Side-chain choices in a minibinder for spermidine N(1)-acetyltransferase

A phenylalanine sits in a loop just past the end of a helix in spermidine N(1)-acetyltransferase, an aromatic ring among neighbors that include leucine, threonine and histidine. This enzyme is the target for a ranked series of variants of a 77-residue minibinder. All structures and binding effects described here are inferred by computation, not observed in experiments.

Target sequence: MKDRLRDMTSDDLDMVLGWRNHPDVRRWMYTQQVIEIEEHKAWFKRAETMPERHLLIYEQDEKPLGFVNLSMVDQRAARAEWGFYLAPEAPRGTGARLGACSLDHAFSTLFIHKLCGEVLANNSRSLLFHERLGFQREATLRHHFYDGHTYHDVIGFGLLIEDWHSMQQGTTL

Starting binder sequence: MREELKQYFISILMANGYEKKYAEAIAEYVMDVFAEKGIKTYKIKAILKKVEDNSEKVDSAVKTAESKGVVKNVKKN

Co-folded model of the target and the binder:
Amino acid sequence: MKDRLRDMTSDDLDMVLGWRNHPDVRRWMYTQQVIEIEEHKAWFKRAETMPERHLLIYEQDEKPLGFVNLSMVDQRAARAEWGFYLAPEAPRGTGARLGACSLDHAFSTLFIHKLCGEVLANNSRSLLFHERLGFQREATLRHHFYDGHTYHDVIGFGLLIEDWHSMQQGTTL
Amino acid sequence: MREELKQYFISILMANGYEKKYAEAIAEYVMDVFAEKGIKTYKIKAILKKVEDNSEKVDSAVKTAESKGVVKNVKKN
């Protein structure tokens, strides 16, 4: 089975929008409203002009199964943020492979020093997922997100290139 | 084109204080990674330009190569 990340193109717009608007994906995003096609197209057009933004499609055996966004937020520090979501029909275990593939791209191709992510504190799956990938909890942003009914804490995660290399080398001499 | 991009990366590494022998090995490794991943030439040019503009990315590339065993005990002058 061949894992890869490829650049998102305009041919992917409808597919990615369908994933993003799926209720199981949308409810964990900061923007929880359904995104209209015209806003989605405008977002992609703007992102194409921003060389610090990397919009990627995760594939297994050429089958698209997820979207990944890697964005440089501090060029001098080589610090980036990431976000992702899976196709709703993705098989169990796809997320872990997408995560590993994304980290490899960030650190070995884009030469990022630190990768950051933010997770709603009640998103237990995403919290465990980030921890299993080797991210460290660095912050609790109290009542950082308001969903229209309830305030939610947000957990800030970080992963250094040194941490990722340590995980890649294992313990064998 | 690959050779031209490799030489460009070597020049970036040496400008950041890495000795030529390390720069050559690291650049070769990185070019191999780009080829394995199918990264298009115009994307490689953009990536290397950002590496040239950012010494932390240079150091990250070296650290990755060292972690993979491409080079050992790399020193920055």

Each trial mutates the reference, meaning the best design so far, and is compared with it. The first reference is the starting binder, which cannot be placed on the target with confidence.

What does Glu56Leu do in the binder's helix 4, where the glutamate has no reliable contacts to describe? Predicted binding is reduced, and the starting design stays the reference. The variant has no dependable placement either, so contacts cannot explain why trading a charge for a hydrophobic side chain costs something here.

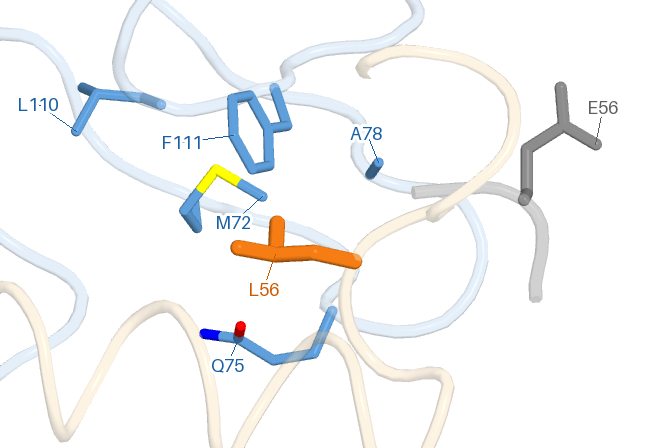
Glu56Leu near target Met72, Gln75, Ala78, Leu110 and Phe111, with the old binder laid onto the new pose, the old side chain gray, the new one orange and target residues blue. Throughout, dashed lines are the polar contacts of just the one model drawn; some don't hold up in repeat predictions, and the text doesn't count them.

How does Thr64Trp + Ser67Gln fare, enlarging two small polar residues of helix 4 whose partners are likewise unknown? The modelled interaction gets weaker, and both mutations are dropped. The binder's position remains uncertain, and the loss cannot be assigned to either change.

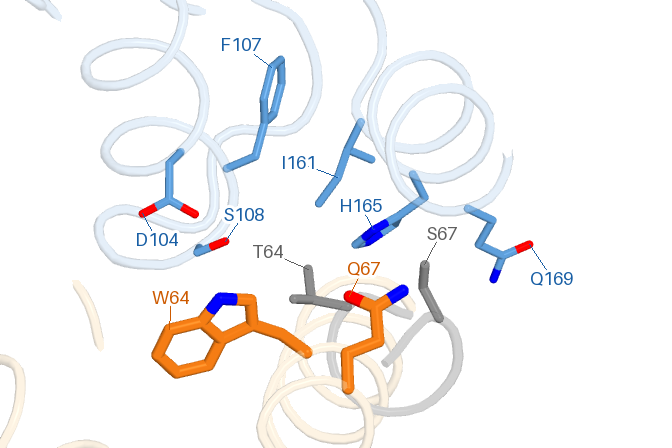
Thr64Trp + Ser67Gln, with target Asp104, Phe107, Ser108, Ile161, His165 and Gln169.

What about Gly38Glu + Ser67Met, which changes a loop glycine and the same helix 4 serine, neither with established contacts? Predicted binding is improved, and this variant becomes the reference. The binder now takes a defined position, with its Glu38 forming a salt bridge to target Arg4 and its Met67 lying against target Trp164, His165 and Gln168. A charge pair and a flexible nonpolar chain beside aromatic rings could each help, but the trial does not separate them.

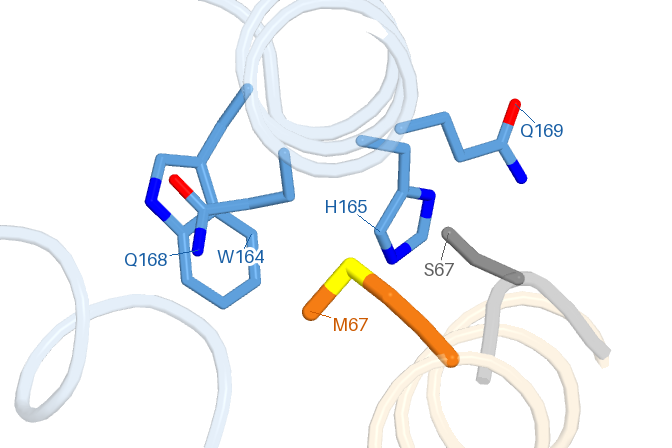
Ser67Met, with target Trp164, His165, Gln168 and Gln169.

Binder Asn54, in a loop, hydrogen-bonds to the backbone of target Arg76, so what follows from Asn54Asp? The modelled interaction gets weaker, and asparagine stays. The variant can no longer be placed reliably. Aspartate has nearly the same shape but adds a charge and lacks the amide's hydrogen-bond donor, which would matter if the partner is a backbone carbonyl.

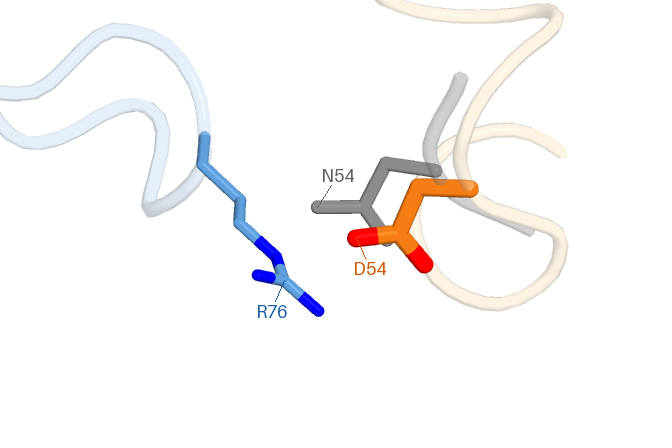
Asn54Asp, with target Arg76.

What is the effect of Tyr42Arg in helix 3, where the tyrosine rests on target Pro51 and hydrogen-bonds to the backbone of target Glu48? It reduces predicted binding and is not kept. Arginine finds no lasting partner on the target, and a salt bridge between binder Glu36 and target Lys2 also disappears. Tyrosine probably suits this spot because it offers a flat face to the proline while holding a hydroxyl in position.

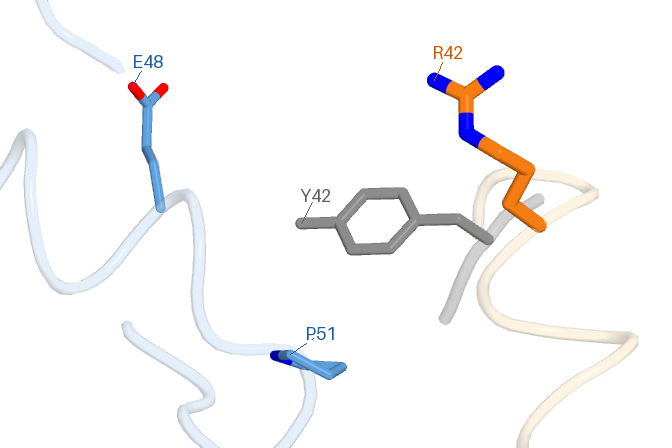
Tyr42Arg, with target Glu48 and Pro51.

Phe9 in the binder's helix 1 only grazes Phe111, the target's loop phenylalanine, so how does Phe9Ser turn out? Predicted binding is reduced, leaving the reference as it is. Serine makes no persistent target contact, and the bridge from binder Glu36 to target Lys2 is again lost. Since the original contact is so light, the ring may matter more for supporting the binder's own helices.

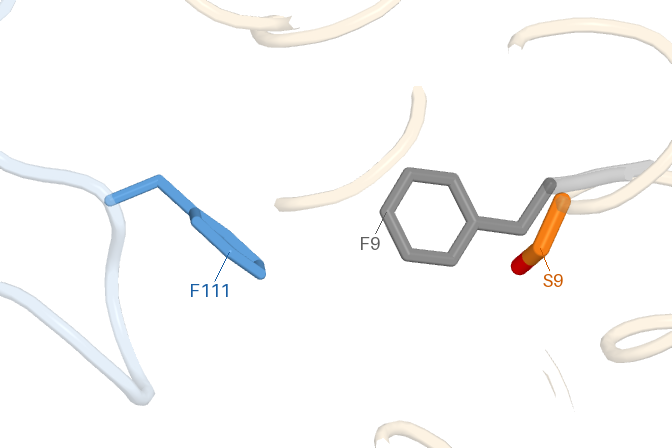
Phe9Ser, with target Phe111.

What happens with Ala61Glu, at a helix 4 alanine that sits against target Phe111? The modelled interaction gets much weaker, and alanine is retained. No trustworthy arrangement of the complex emerges. A likely reason is that glutamate brings both bulk and a charge, costly to bury, into a close nonpolar contact.

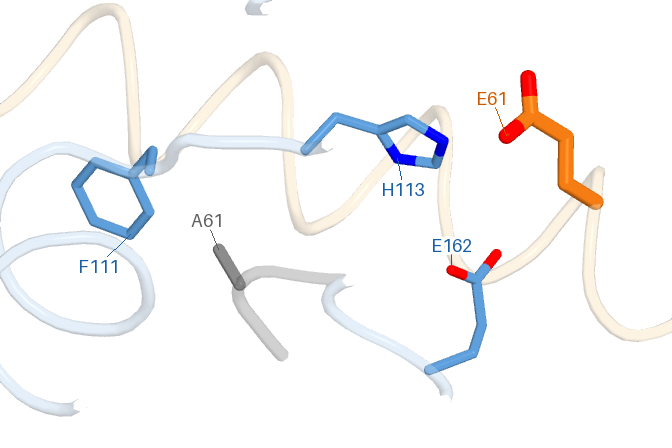
Ala61Glu, with the variant laid onto the earlier design's pose beside target Phe111, His113 and Glu162.

In the binder's helix 2, Val30 touches target Phe111 and Phe34 leans on target Thr109, so what comes of Val30Ala + Phe34Ile? Predicted binding is greatly reduced, and neither mutation is carried forward. The binder's placement becomes uncertain. Both replacements are smaller and may leave gaps in the hydrophobic packing, though either could account for most of the loss.

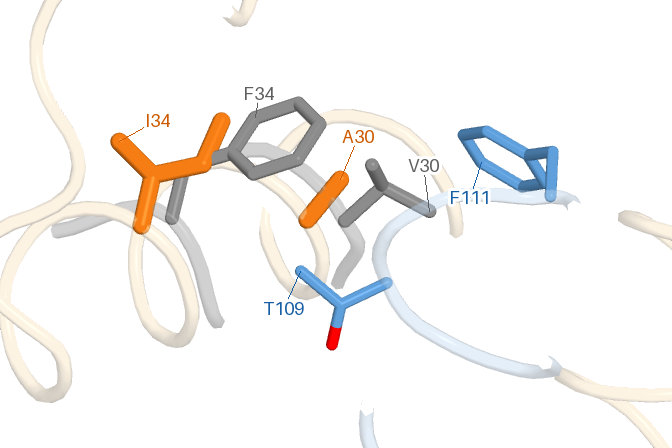
Val30Ala + Phe34Ile, with target Thr109 and Phe111.

And Val30Ile alone, which adds a carbon to that valine beside target Phe111? The modelled interaction gets far weaker, so valine stays. This variant also lacks a well-defined position on the target. The space may be too tight for isoleucine, and a close fit to valine would be consistent with the paired alanine result as well.

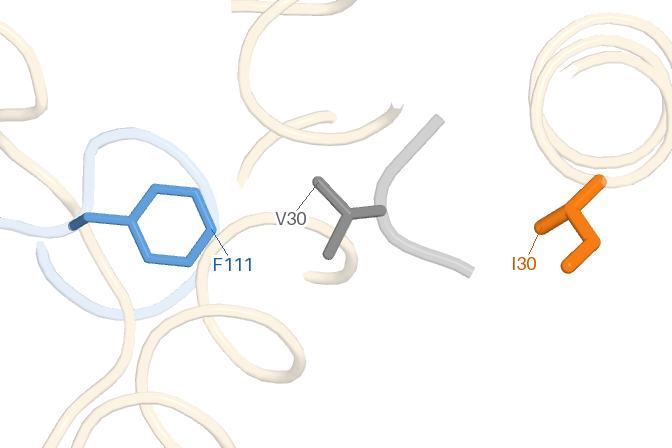
Val30Ile, with the variant laid onto the earlier design's pose beside target Phe111.

What does Lys50Arg do in helix 3, where the lysine lies along target Gln75 and hydrogen-bonds to it? Predicted binding is greatly improved, making this the new reference. Arg50 keeps those contacts, extends its packing to target Met72 and Ala78, and hydrogen-bonds to the backbone of target Leu110. Nearby, binder Lys57 leaves target Phe111 to touch and hydrogen-bond with target His113. As the charge is the same, the gain probably comes from arginine's broad, flat guanidinium group, which can donate hydrogen bonds in several directions.

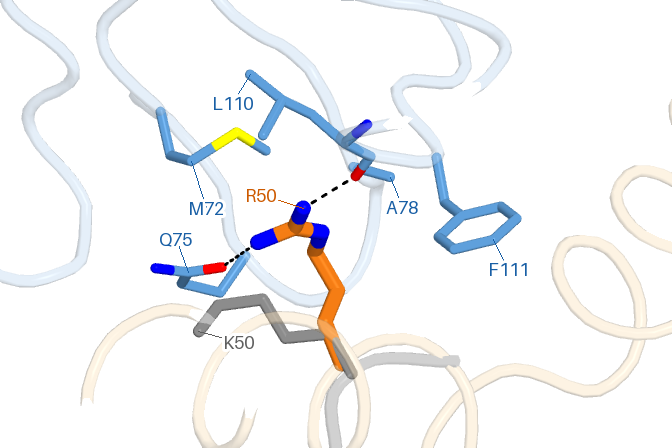
Lys50Arg, with target Met72, Gln75, Ala78, Leu110 and Phe111.

How does Arg50Leu + Lys63Tyr compare, replacing that arginine at target Met72, Gln75, Ala78 and Leu110 along with a helix 4 lysine resting on target His165? The modelled interaction gets much weaker, and the pair is discarded. No reliable contacts can be read from the variant. Leucine's side chain cannot make arginine's hydrogen bonds, which is a plausible cause, but the bulky tyrosine may also contribute.

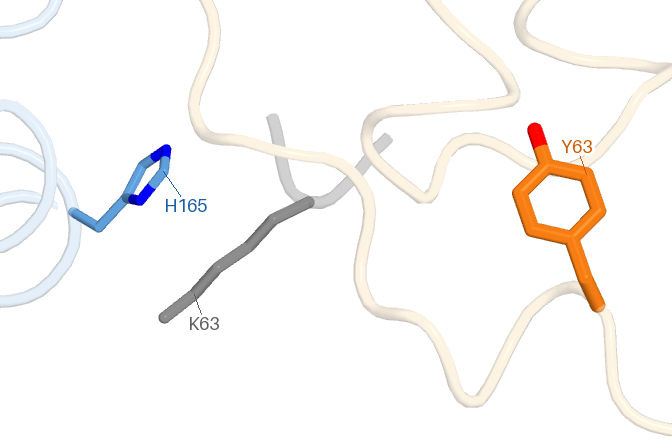
Lys63Tyr, with the variant laid onto the earlier design's pose beside target His165.

What results from Lys57Val in helix 4, where the lysine contacts target Ala78 and His113 and hydrogen-bonds to the histidine? The modelled interaction gets stronger, and the variant takes over as the reference. Val57 only brushes target Ala78 and Phe111, while binder Ser60 gains a contact with target Ile161. Valine's own contacts do not explain the gain. Removing a long, charged chain may let the helix settle more favorably.

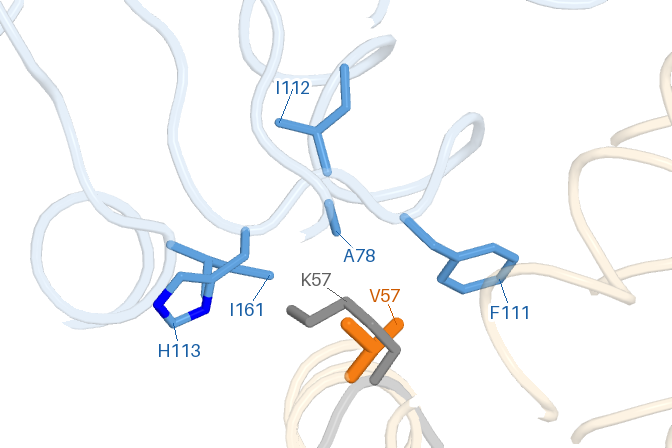
Lys57Val, with target Ala78, Phe111, Ile112, His113 and Ile161.

With binder Met67 in helix 4 lying against target Trp164, His165 and Gln168, what does Met67Trp bring? Predicted binding is reduced, and methionine remains. The tryptophan touches target Gln168 and Thr172 and hydrogen-bonds to the Gln168 backbone, but gives up Trp164 and His165. Its rigid ring seems unable to fit where methionine does, and the new hydrogen bond apparently does not compensate.

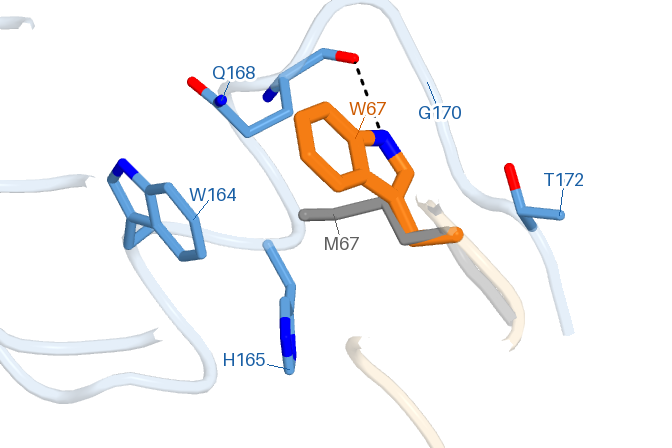
Met67Trp, with target Trp164, His165, Gln168, Gly170 and Thr172.

How does Phe9Leu fare, given that this helix 1 ring rests against target Phe111 in the current reference? Predicted binding is essentially unchanged, and the reference keeps phenylalanine. Like serine earlier, leucine holds no stable contact with the target, yet it is tolerated. Although the two trials start from different references, they suggest that hydrophobic bulk here matters more than touching the target.

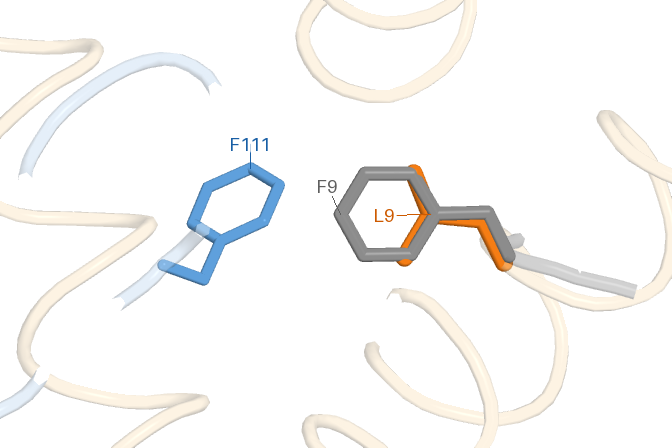
Phe9Leu, with target Phe111.

What does the charge reversal Lys43Glu do in helix 3, where the lysine lies against target Pro51 and His54 and hydrogen-bonds to the backbone of target Arg53? The modelled interaction stays about the same, and the mutation is not adopted. Glu43 hydrogen-bonds to target His54 but sits near the like charge of target Asp7, which gains a salt bridge with binder Lys40. Packing is lost between binder Ala46 and target Pro51, and between binder Arg50 and target Gln75. These gains and losses appear to cancel.

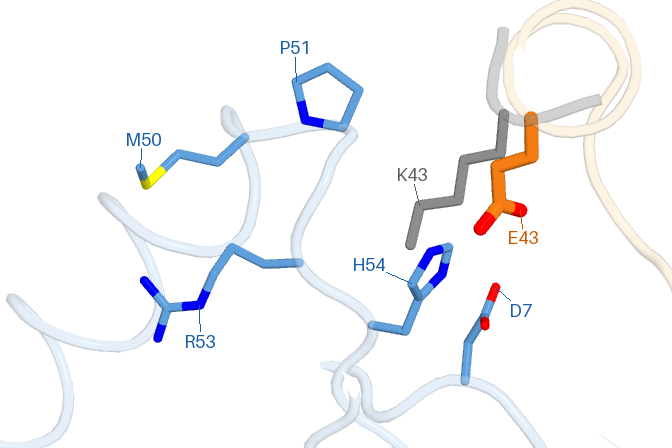
Lys43Glu, with target Asp7, Met50, Pro51, Arg53 and His54.

Which design ranks best overall? It is the one carrying Gly38Glu + Lys50Arg + Lys57Val + Ser67Met. Its predicted binding is greatly improved over the start, and its interface is modelled with confidence.

Final binder sequence: MREELKQYFISILMANGYEKKYAEAIAEYVMDVFAEKEIKTYKIKAILKRVEDNSEVVDSAVKTAEMKGVVKNVKKN

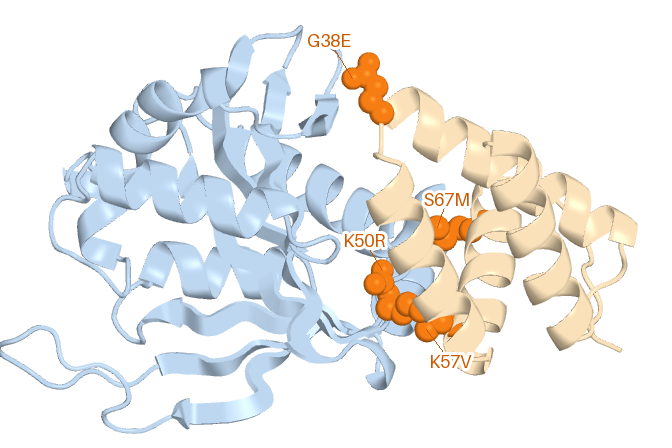
The whole final complex, with the target pale blue, the binder pale orange and the side chains that differ from the start as orange spheres.

What, then, does this target want from a binder? The predictions favor a snug hydrophobic socket around target Phe111, built from binder Phe9, Val30, Ile47, Val51 and Ala61. Valine at 30 and alanine at 61 are preferred, while position 9 accepts either phenylalanine or leucine. Beside the socket, binder Val33 and Phe34 cover target Thr109. Farther out, the models favor arginine at binder position 50 to reach target Gln75 and the Leu110 backbone, a neutral amide at 54, tyrosine at 42, valine over lysine at 57, and flexible methionine at 67.

Polar contacts complete the modelled interface, though no trial isolates them: binder Lys37 with target His105 and Thr109, binder Thr64 with target His165, and binder Lys68 with target Asp104. Binder position 43 tolerates either lysine or glutamate, and the value of Glu38 is uncertain, since its salt bridge is not among the final contacts. The predictions argue against crowding the socket or putting charge into it, against a small polar residue at 9 or tryptophan at 67, and against giving up the hydrogen bonds from binder positions 42, 50 and 54 to the target's backbone.